Engineer: What surface does this binder cover, and on which target?

Analyst: A mostly helical face of a lysozyme inhibitor LprI family protein from Acidiphilium, where alanines and a leucine lie among polar and charged side chains. The structures and binding effects here are model predictions, not experimental findings.

Engineer: The target sequence is: MGLKLGCAALVALAALPVTARAQTQLEMNQQAQADYTLADARLNAVYTRVMHDLAPSRRPLLIVAERDWITYRDAECAYRTSGSIGGSIHPLEVLTCRTELTRARARTLARSDCRQGDPACQ

The starting 72-residue minibinder is: DEEDEAMRRFQKDLIREIMKAVEEGSPEPLREALKTIREELKKIPEDDIQFRRQLREIEDFAEEELELPEKQ

The two are predicted to dock like this:
């Protein structure tokens, strides 16, 4: 019993995992979900601001563009990840693809902000 | 595990609060979220790279929304 208490090596073993730990597939998927959740929120925030600042008569055009973009995102990611269908990595690859496209869309919409002289705001 | 799930819920709640503040145009909840994130970053071990990265990204989100200017 005292042998286990005298094995301060437990402290050294604990230090090894704390420096860098291997991730499981479950952990990778959960981290990718968190990344997507934030990317989606950032896109929605930009979309909300751009929509608020648009002239009301032009808002339906952005609604349609964003709906079509969602369809594109889903189709593009289905295409990009088709090589892993049926494999255990496939859900992670789909989510990573969606996150990448969502981040890019948020940047694109931010550039069309009215404060940049975008004619859509007239 | 339970700690990972609690952290994911915490992150989702932070993002939800930030989005509500954005939709309402209210800066005070953004400031409260920043305070909460900064306090939590002090508690998270420095070698927990992924949770710290994710919180810093949420922090960046709140900071950017708080700093958006009315265009001059």
């Amino acid at each position: 019993m005292g042998l286990k208490l005298g094995c301060a090596a437990l402290v050294a073993l604990a230090a090894l995992p704390v420096t860098a730990r291997a991730q499981t597939q479950l952990e990778m998927n959960q981290q990718a979900q968190a990344d997507y959740t934030l990317a989606d929120a950032r896109l929605n925030a930009v979309y909300t601001r751009v929509m608020h600042d648009l002239a009301p008569s032009r808002r339906p055009l952005l609604i349609v563009a964003e709906r079509d973009w969602i369809t594109y995102r889903d189709a593009e990611c289905a295409y990009r990840t088709s090589g892993s269908i049926g494999g255990s990595i496939h859900p992670l690859e789909v989510l990573t693809c969606r996150t990448e496209l969502t981040r890019a869309r948020a940047r694109t919409l931010a550039r069309s902000d009215c404060r940049q002289g975008d004619p859509a705001c007239q | 595990d339970e700690e990972d799930e609690a952290m994911r819920r915490f992150q989702k709640d932070l993002i939800r609060e930030i989005m509500k503040a954005v939709e309402e145009g209210s800066p005070e909840p953004l400031r409260e979220a920043l305070k909460t994130i900064r306090e939590e970053l002090k508690k998270i071990p420095e070698d927990d790279i992924q949770f710290r990265r994710q919180l810093r990204e949420i922090e960046d989100f709140a900071e950017e929304e708080l700093e958006l200017p009315e265009k001059q």

How do they meet?

Analyst: Binder helices 1 and 3 lie across the target's L38, A41 and A45. The target's Q30, Q31 and D35 lie toward one end of that patch, and its R42 and R49 toward the other. Each variant is compared with the running best, initially this design.

Engineer: What is the expected affinity change for R8→L/E57→Q?

Analyst: A large decrease, with no reliable binding pose. Binder R8 hydrogen-bonds to target Q30, which leucine cannot do. Binder E57, though near the target's acidic D35, forms a salt bridge with its R103, and glutamine removes that charge. Either loss could matter.

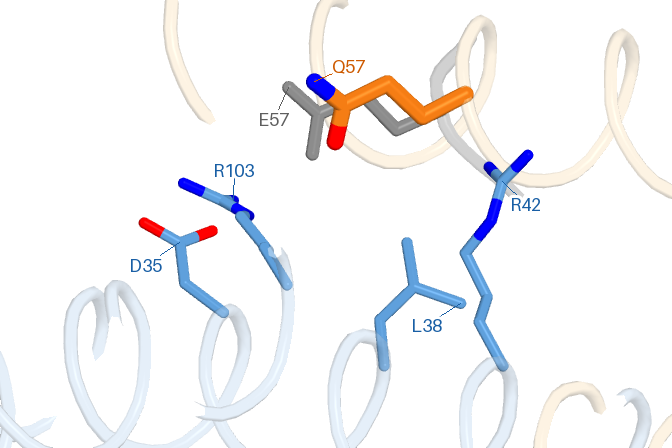
E57→Q laid onto the earlier pose near target D35, L38, R42 and R103, with the old side chain gray, the new one orange and target residues blue. These views use one predicted model apiece and draw its polar contacts as dashes; a bond that most other predictions lack is treated as absent in the text.

Engineer: Rate D47→H/K71→S as positive, negative or null for affinity.

Analyst: Strongly negative in the prediction, which finds no dependable pose. Both sit in binder loops: D47 grazes target T19, and K71 rests against target R115. Serine would shorten that reach, but such peripheral contacts don't readily explain so large a drop.

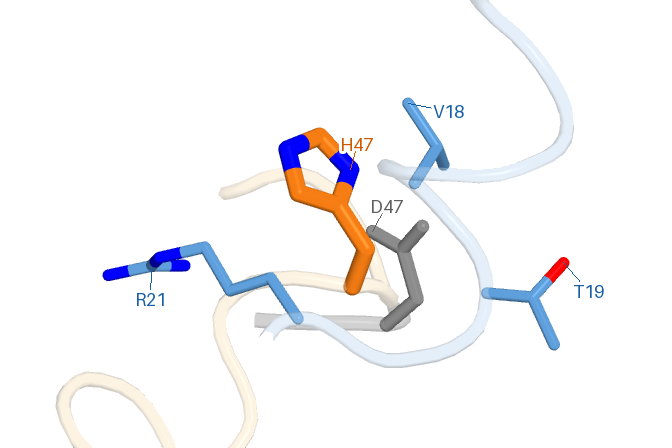
D47→H laid onto the earlier pose near target V18, T19 and R21.

Engineer: Choose one label for Q54→Y/F61→M: beneficial, detrimental or neutral.

Analyst: Highly detrimental, as modelled, and the placement becomes uncertain. On binder helix 3, Q54 hydrogen-bonds to target D35 and the backbone of Q31, while F61 covers target L38, A41, R42 and A45. Tyrosine may fit the polar site poorly, and methionine lacks the ring's broad face.

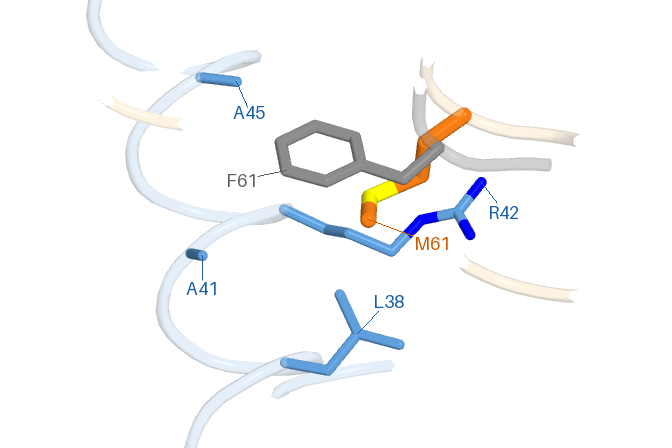
F61→M laid onto the earlier pose near target L38, A41, R42 and A45.

Engineer: Is complex formation favoured or disfavoured by D60→E?

Analyst: Favoured, the model predicts, so this becomes the running best. Position 60 on binder helix 3 only brushes target R42, before and after. The longer glutamate may bring its charge nearer the arginine, but the contacts don't establish that.

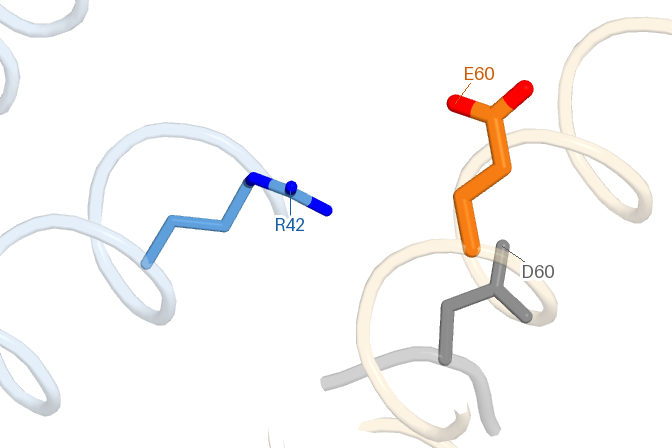
D60→E beside target R42.

Engineer: How is affinity expected to change with I15→D/I58→M?

Analyst: It should fall steeply, and no trustworthy pose emerges. Binder I15, on helix 1, lies against target T37 and L38, and binder I58 meets L38 from helix 3. Burying aspartate there is probably costly, though methionine's different shape may contribute.

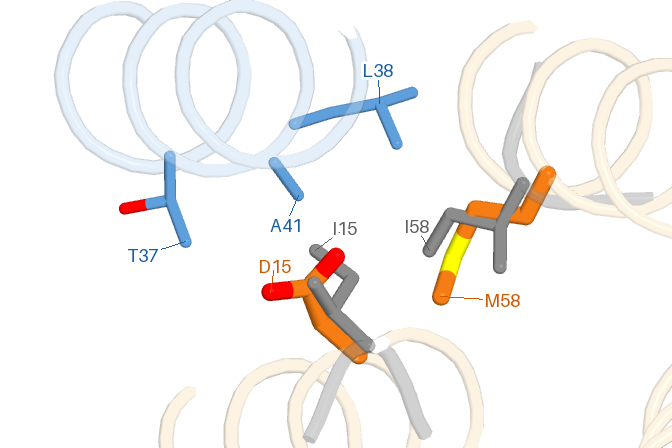
I15→D/I58→M laid onto the earlier pose near target T37, L38 and A41.

Engineer: How would you rate I58→A/E65→K?

Analyst: Very negative for predicted affinity, with the docking unresolved. Alanine would remove much of binder I58's contact with target L38. On the same helix, E65 forms a salt bridge with target R49 in the running best, and lysine would turn that attraction into repulsion.

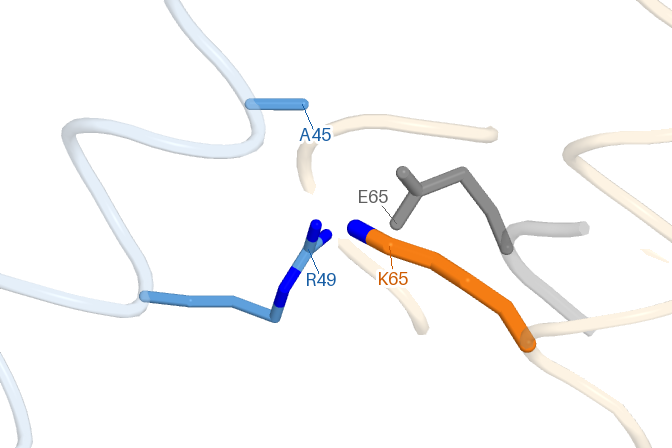
E65→K laid onto the earlier pose near target A45 and R49.

Engineer: Which label fits R8→S/R53→N?

Analyst: Severely detrimental, by prediction, leaving no credible pose. Binder R8 leans on target Q30, and R53 on binder helix 3 pairs with target D35. Both replacements are shorter and uncharged, so reach and a salt bridge would go together.

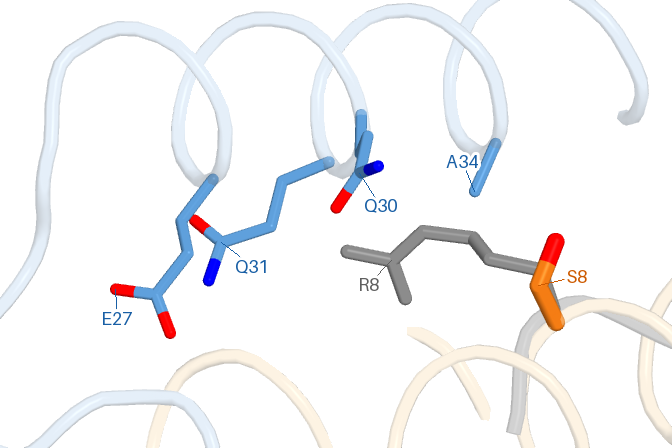
R8→S laid onto the earlier pose near target E27, Q30, Q31 and A34.

Engineer: Does E3→L/K43→W favour or disfavour the complex?

Analyst: It is predicted to disfavour it. Neither E3 on binder helix 1 nor K43 on helix 2 holds a steady target contact. The new L3 meets target L13, W43 finds no lasting partner, and the binder shifts. That added hydrophobic contact may come at the expense of the original fit.

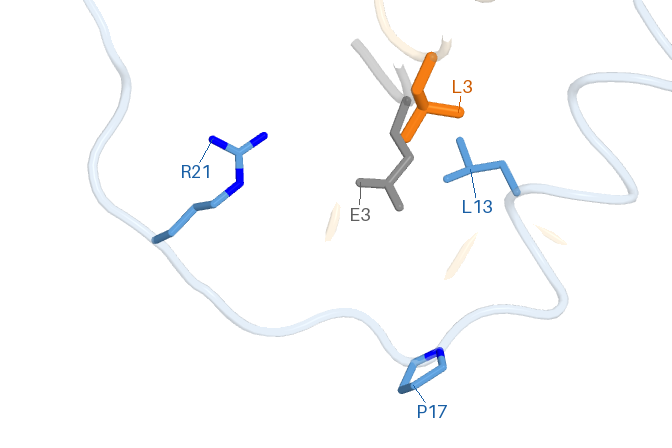
E3→L near target L13, P17 and R21.

Engineer: What affinity change is expected from F61→A/E64→A?

Analyst: A large drop, with no convincing placement. These helix 3 substitutions remove the binder's ring from the target's central patch and its E64 salt bridge with target R42. Alanine can replace neither the surface nor the charge, and their separate costs are unknown.

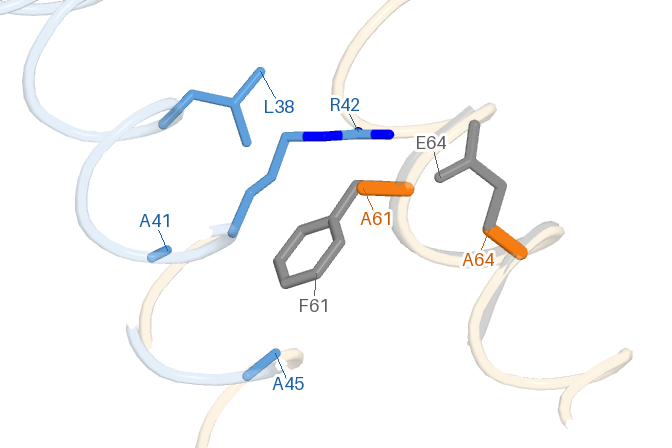
F61→A/E64→A laid onto the earlier pose near target L38, A41, R42 and A45.

Engineer: Is Q11→Y positive, negative or null?

Analyst: Strongly negative for computed affinity. Q11 on binder helix 1 just skims target A34. Tyrosine presses against that alanine, and the pose moves. I infer that the ring is too bulky to fit without disturbing the rest of the interface.

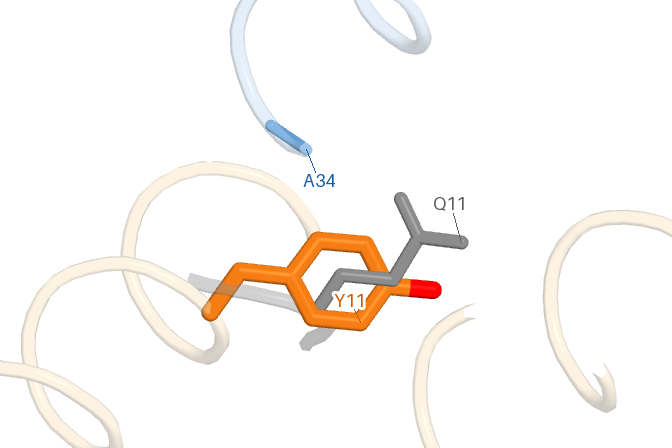
Q11→Y beside target A34.

Engineer: Pick a label for G25→R/E64→D.

Analyst: Beneficial, as predicted, and both carry forward. In a binder loop, G25 has no steady partner, whereas arginine lightly reaches target H52. Binder D64 keeps the salt bridge to target R42 with a shorter side chain. Either the new reach or the adjusted pairing could be responsible.

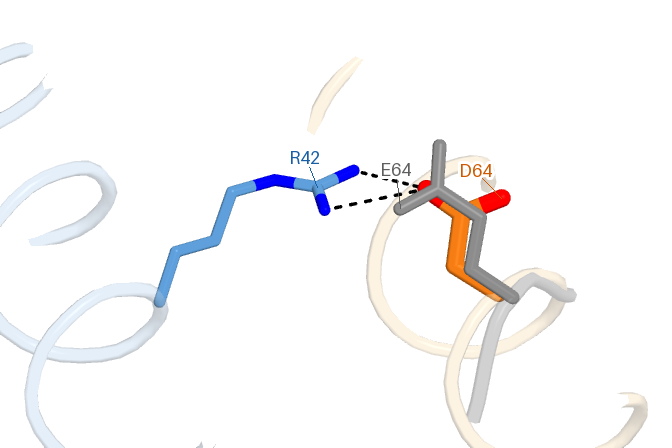
E64→D beside target R42.

Engineer: Is complex formation favoured by E23→N, or disfavoured?

Analyst: Neither; predicted binding is about the same, so the running best stands. E23 on binder helix 1 has no stable target contact. Asparagine grazes target T48 in a shifted pose, apparently too lightly to add anything.

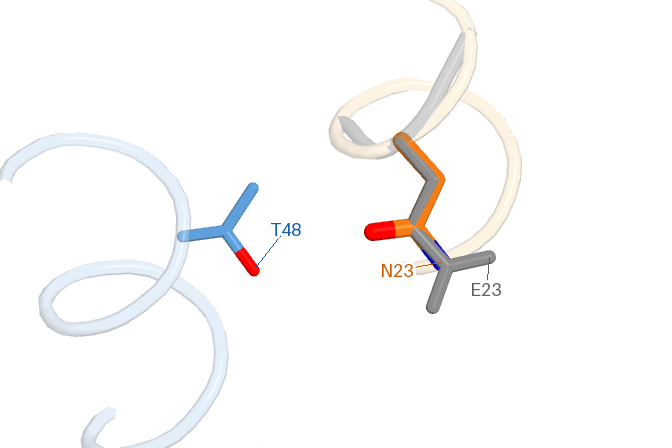
E23→N beside target T48, with the old binder laid onto the new pose.

Engineer: What should I15→N/I49→N do to affinity?

Analyst: Lower it sharply, says the prediction, and the pose is no longer well defined. Binder I15 again gives way to a polar group beside target T37 and L38, a likely mismatch. I49 on binder helix 3 has no steady target partner, though changing it might affect the binder's own fold.

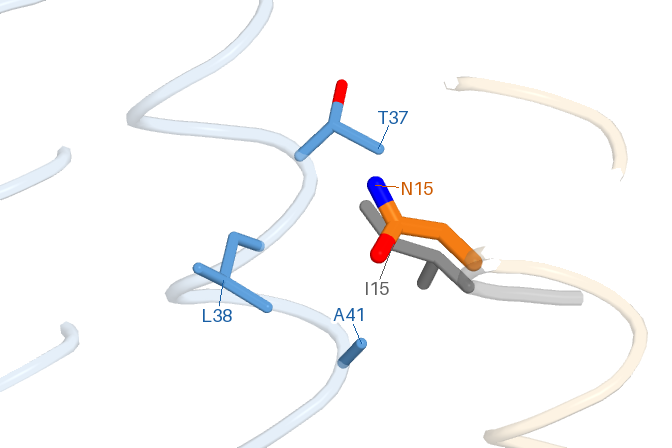
I15→N laid onto the earlier pose near target T37, L38 and A41.

Engineer: Rate R8→T for affinity.

Analyst: Negative, most likely, going by the model. Binder R8 lies along target Q30 and hydrogen-bonds to it, while threonine keeps no steady contact. This substitution stands alone, and suggests that arginine's length and hydrogen-bonding tip are useful here.

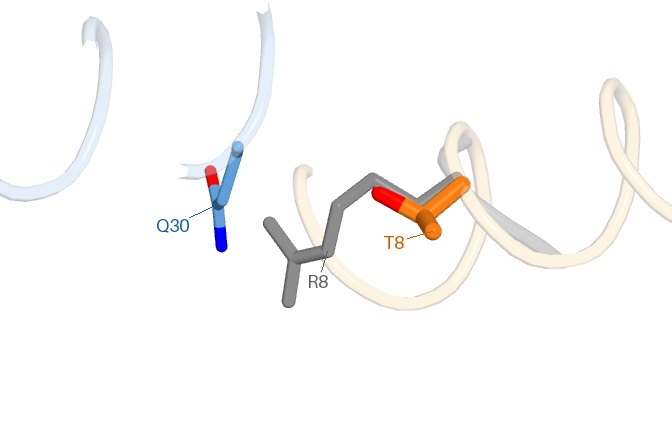
R8→T beside target Q30.

Engineer: Is L68→Y beneficial, detrimental or neutral?

Analyst: Beneficial in the model, and it joins the running best. This binder loop position rests against target R49 with either side chain. An aromatic ring can offer arginine a flat face and a cation–π attraction, which may explain the gain with an unchanged partner.

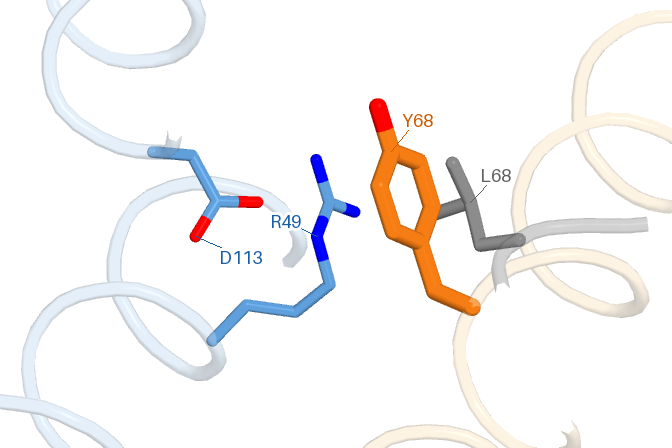
L68→Y near target R49 and D113.

Engineer: Is the complex favoured or disfavoured by M19→I/F61→Y?

Analyst: Heavily disfavoured, by prediction, with no secure pose. M19 on binder helix 1 spans target A41, N44 and A45, and branched isoleucine reaches less far. Tyrosine keeps binder F61's ring but adds a hydroxyl that the central patch may not accommodate. Either could spoil the fit.

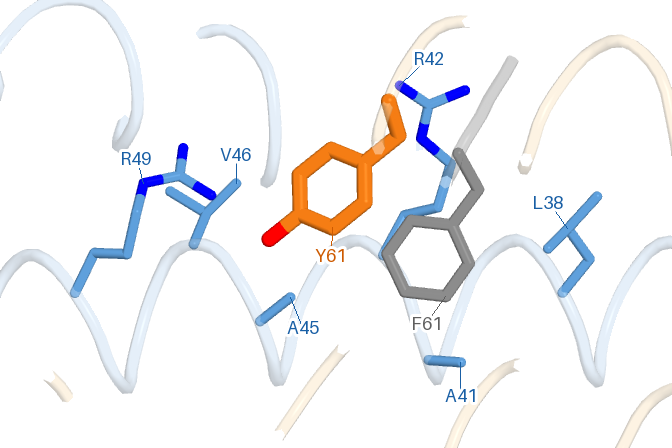
F61→Y laid onto the earlier pose near target L38, A41, R42, A45, V46 and R49.

Engineer: What is the expected affinity change for D1→S/Q54→R?

Analyst: An increase, and both are kept. Binder position 1 has no steady target contact either way. In the running best, binder Q54 only brushes target Q31, A34 and D35. Arginine hydrogen-bonds to Q31, including its backbone, lies against A34 and forms a salt bridge with D35. Binder E60 also settles against target R42. The contacts point toward R54, but it is never tried without S1.

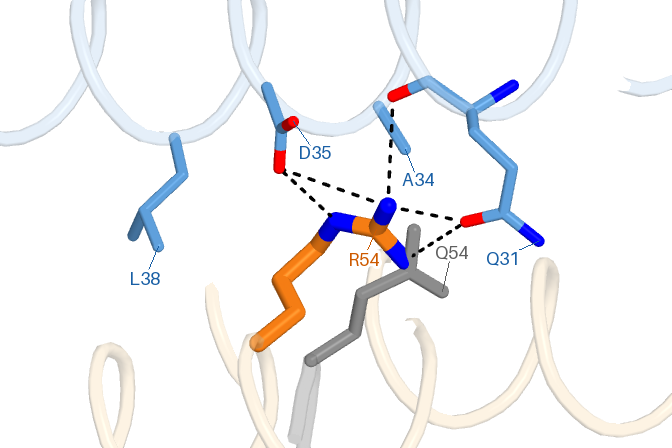
Q54→R near target Q31, A34, D35 and L38.

Engineer: Which design is best overall?

Analyst: The one carrying D1→S/G25→R/Q54→R/D60→E/E64→D/L68→Y. It is predicted to bind far better than the starting design, with a confidently modelled interface.

Its sequence is: SEEDEAMRRFQKDLIREIMKAVEERSPEPLREALKTIREELKKIPEDDIQFRRRLREIEEFAEDELEYPEKQ

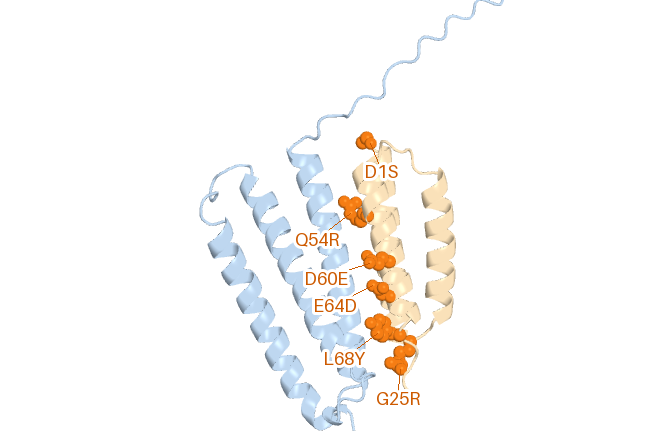
The whole final complex, with the target pale blue, the binder pale orange and side chains that differ from the start as orange spheres.

Engineer: What does this target want from a binder?

Analyst: The predictions favour a hydrophobic centre, with binder I15, M19, V22, I58 and F61 covering the target's L38, A41 and A45. Every variant altering 15, 19, 58 or 61 fares much worse, although each carries two substitutions.

Around that centre, they favour long, complementary side chains at the glutamine-rich end: binder R8 reaches target Q30, binder R53 and R54 pair with target D35, and binder E57 pairs with target R103. At the other end, the binder's acidic E60 and D64 meet target R42, its E65 and aromatic Y68 meet target R49, and its R25 hydrogen-bonds to target H52. E60 and Y68 are the predicted gains shown by single substitutions.

The predictions argue against polar groups in the centre, a short side chain at binder position 8, a bulky ring at 11, and removing or reversing paired charges. They also discourage adding a hydrophobic contact that moves the binder out of its established pose.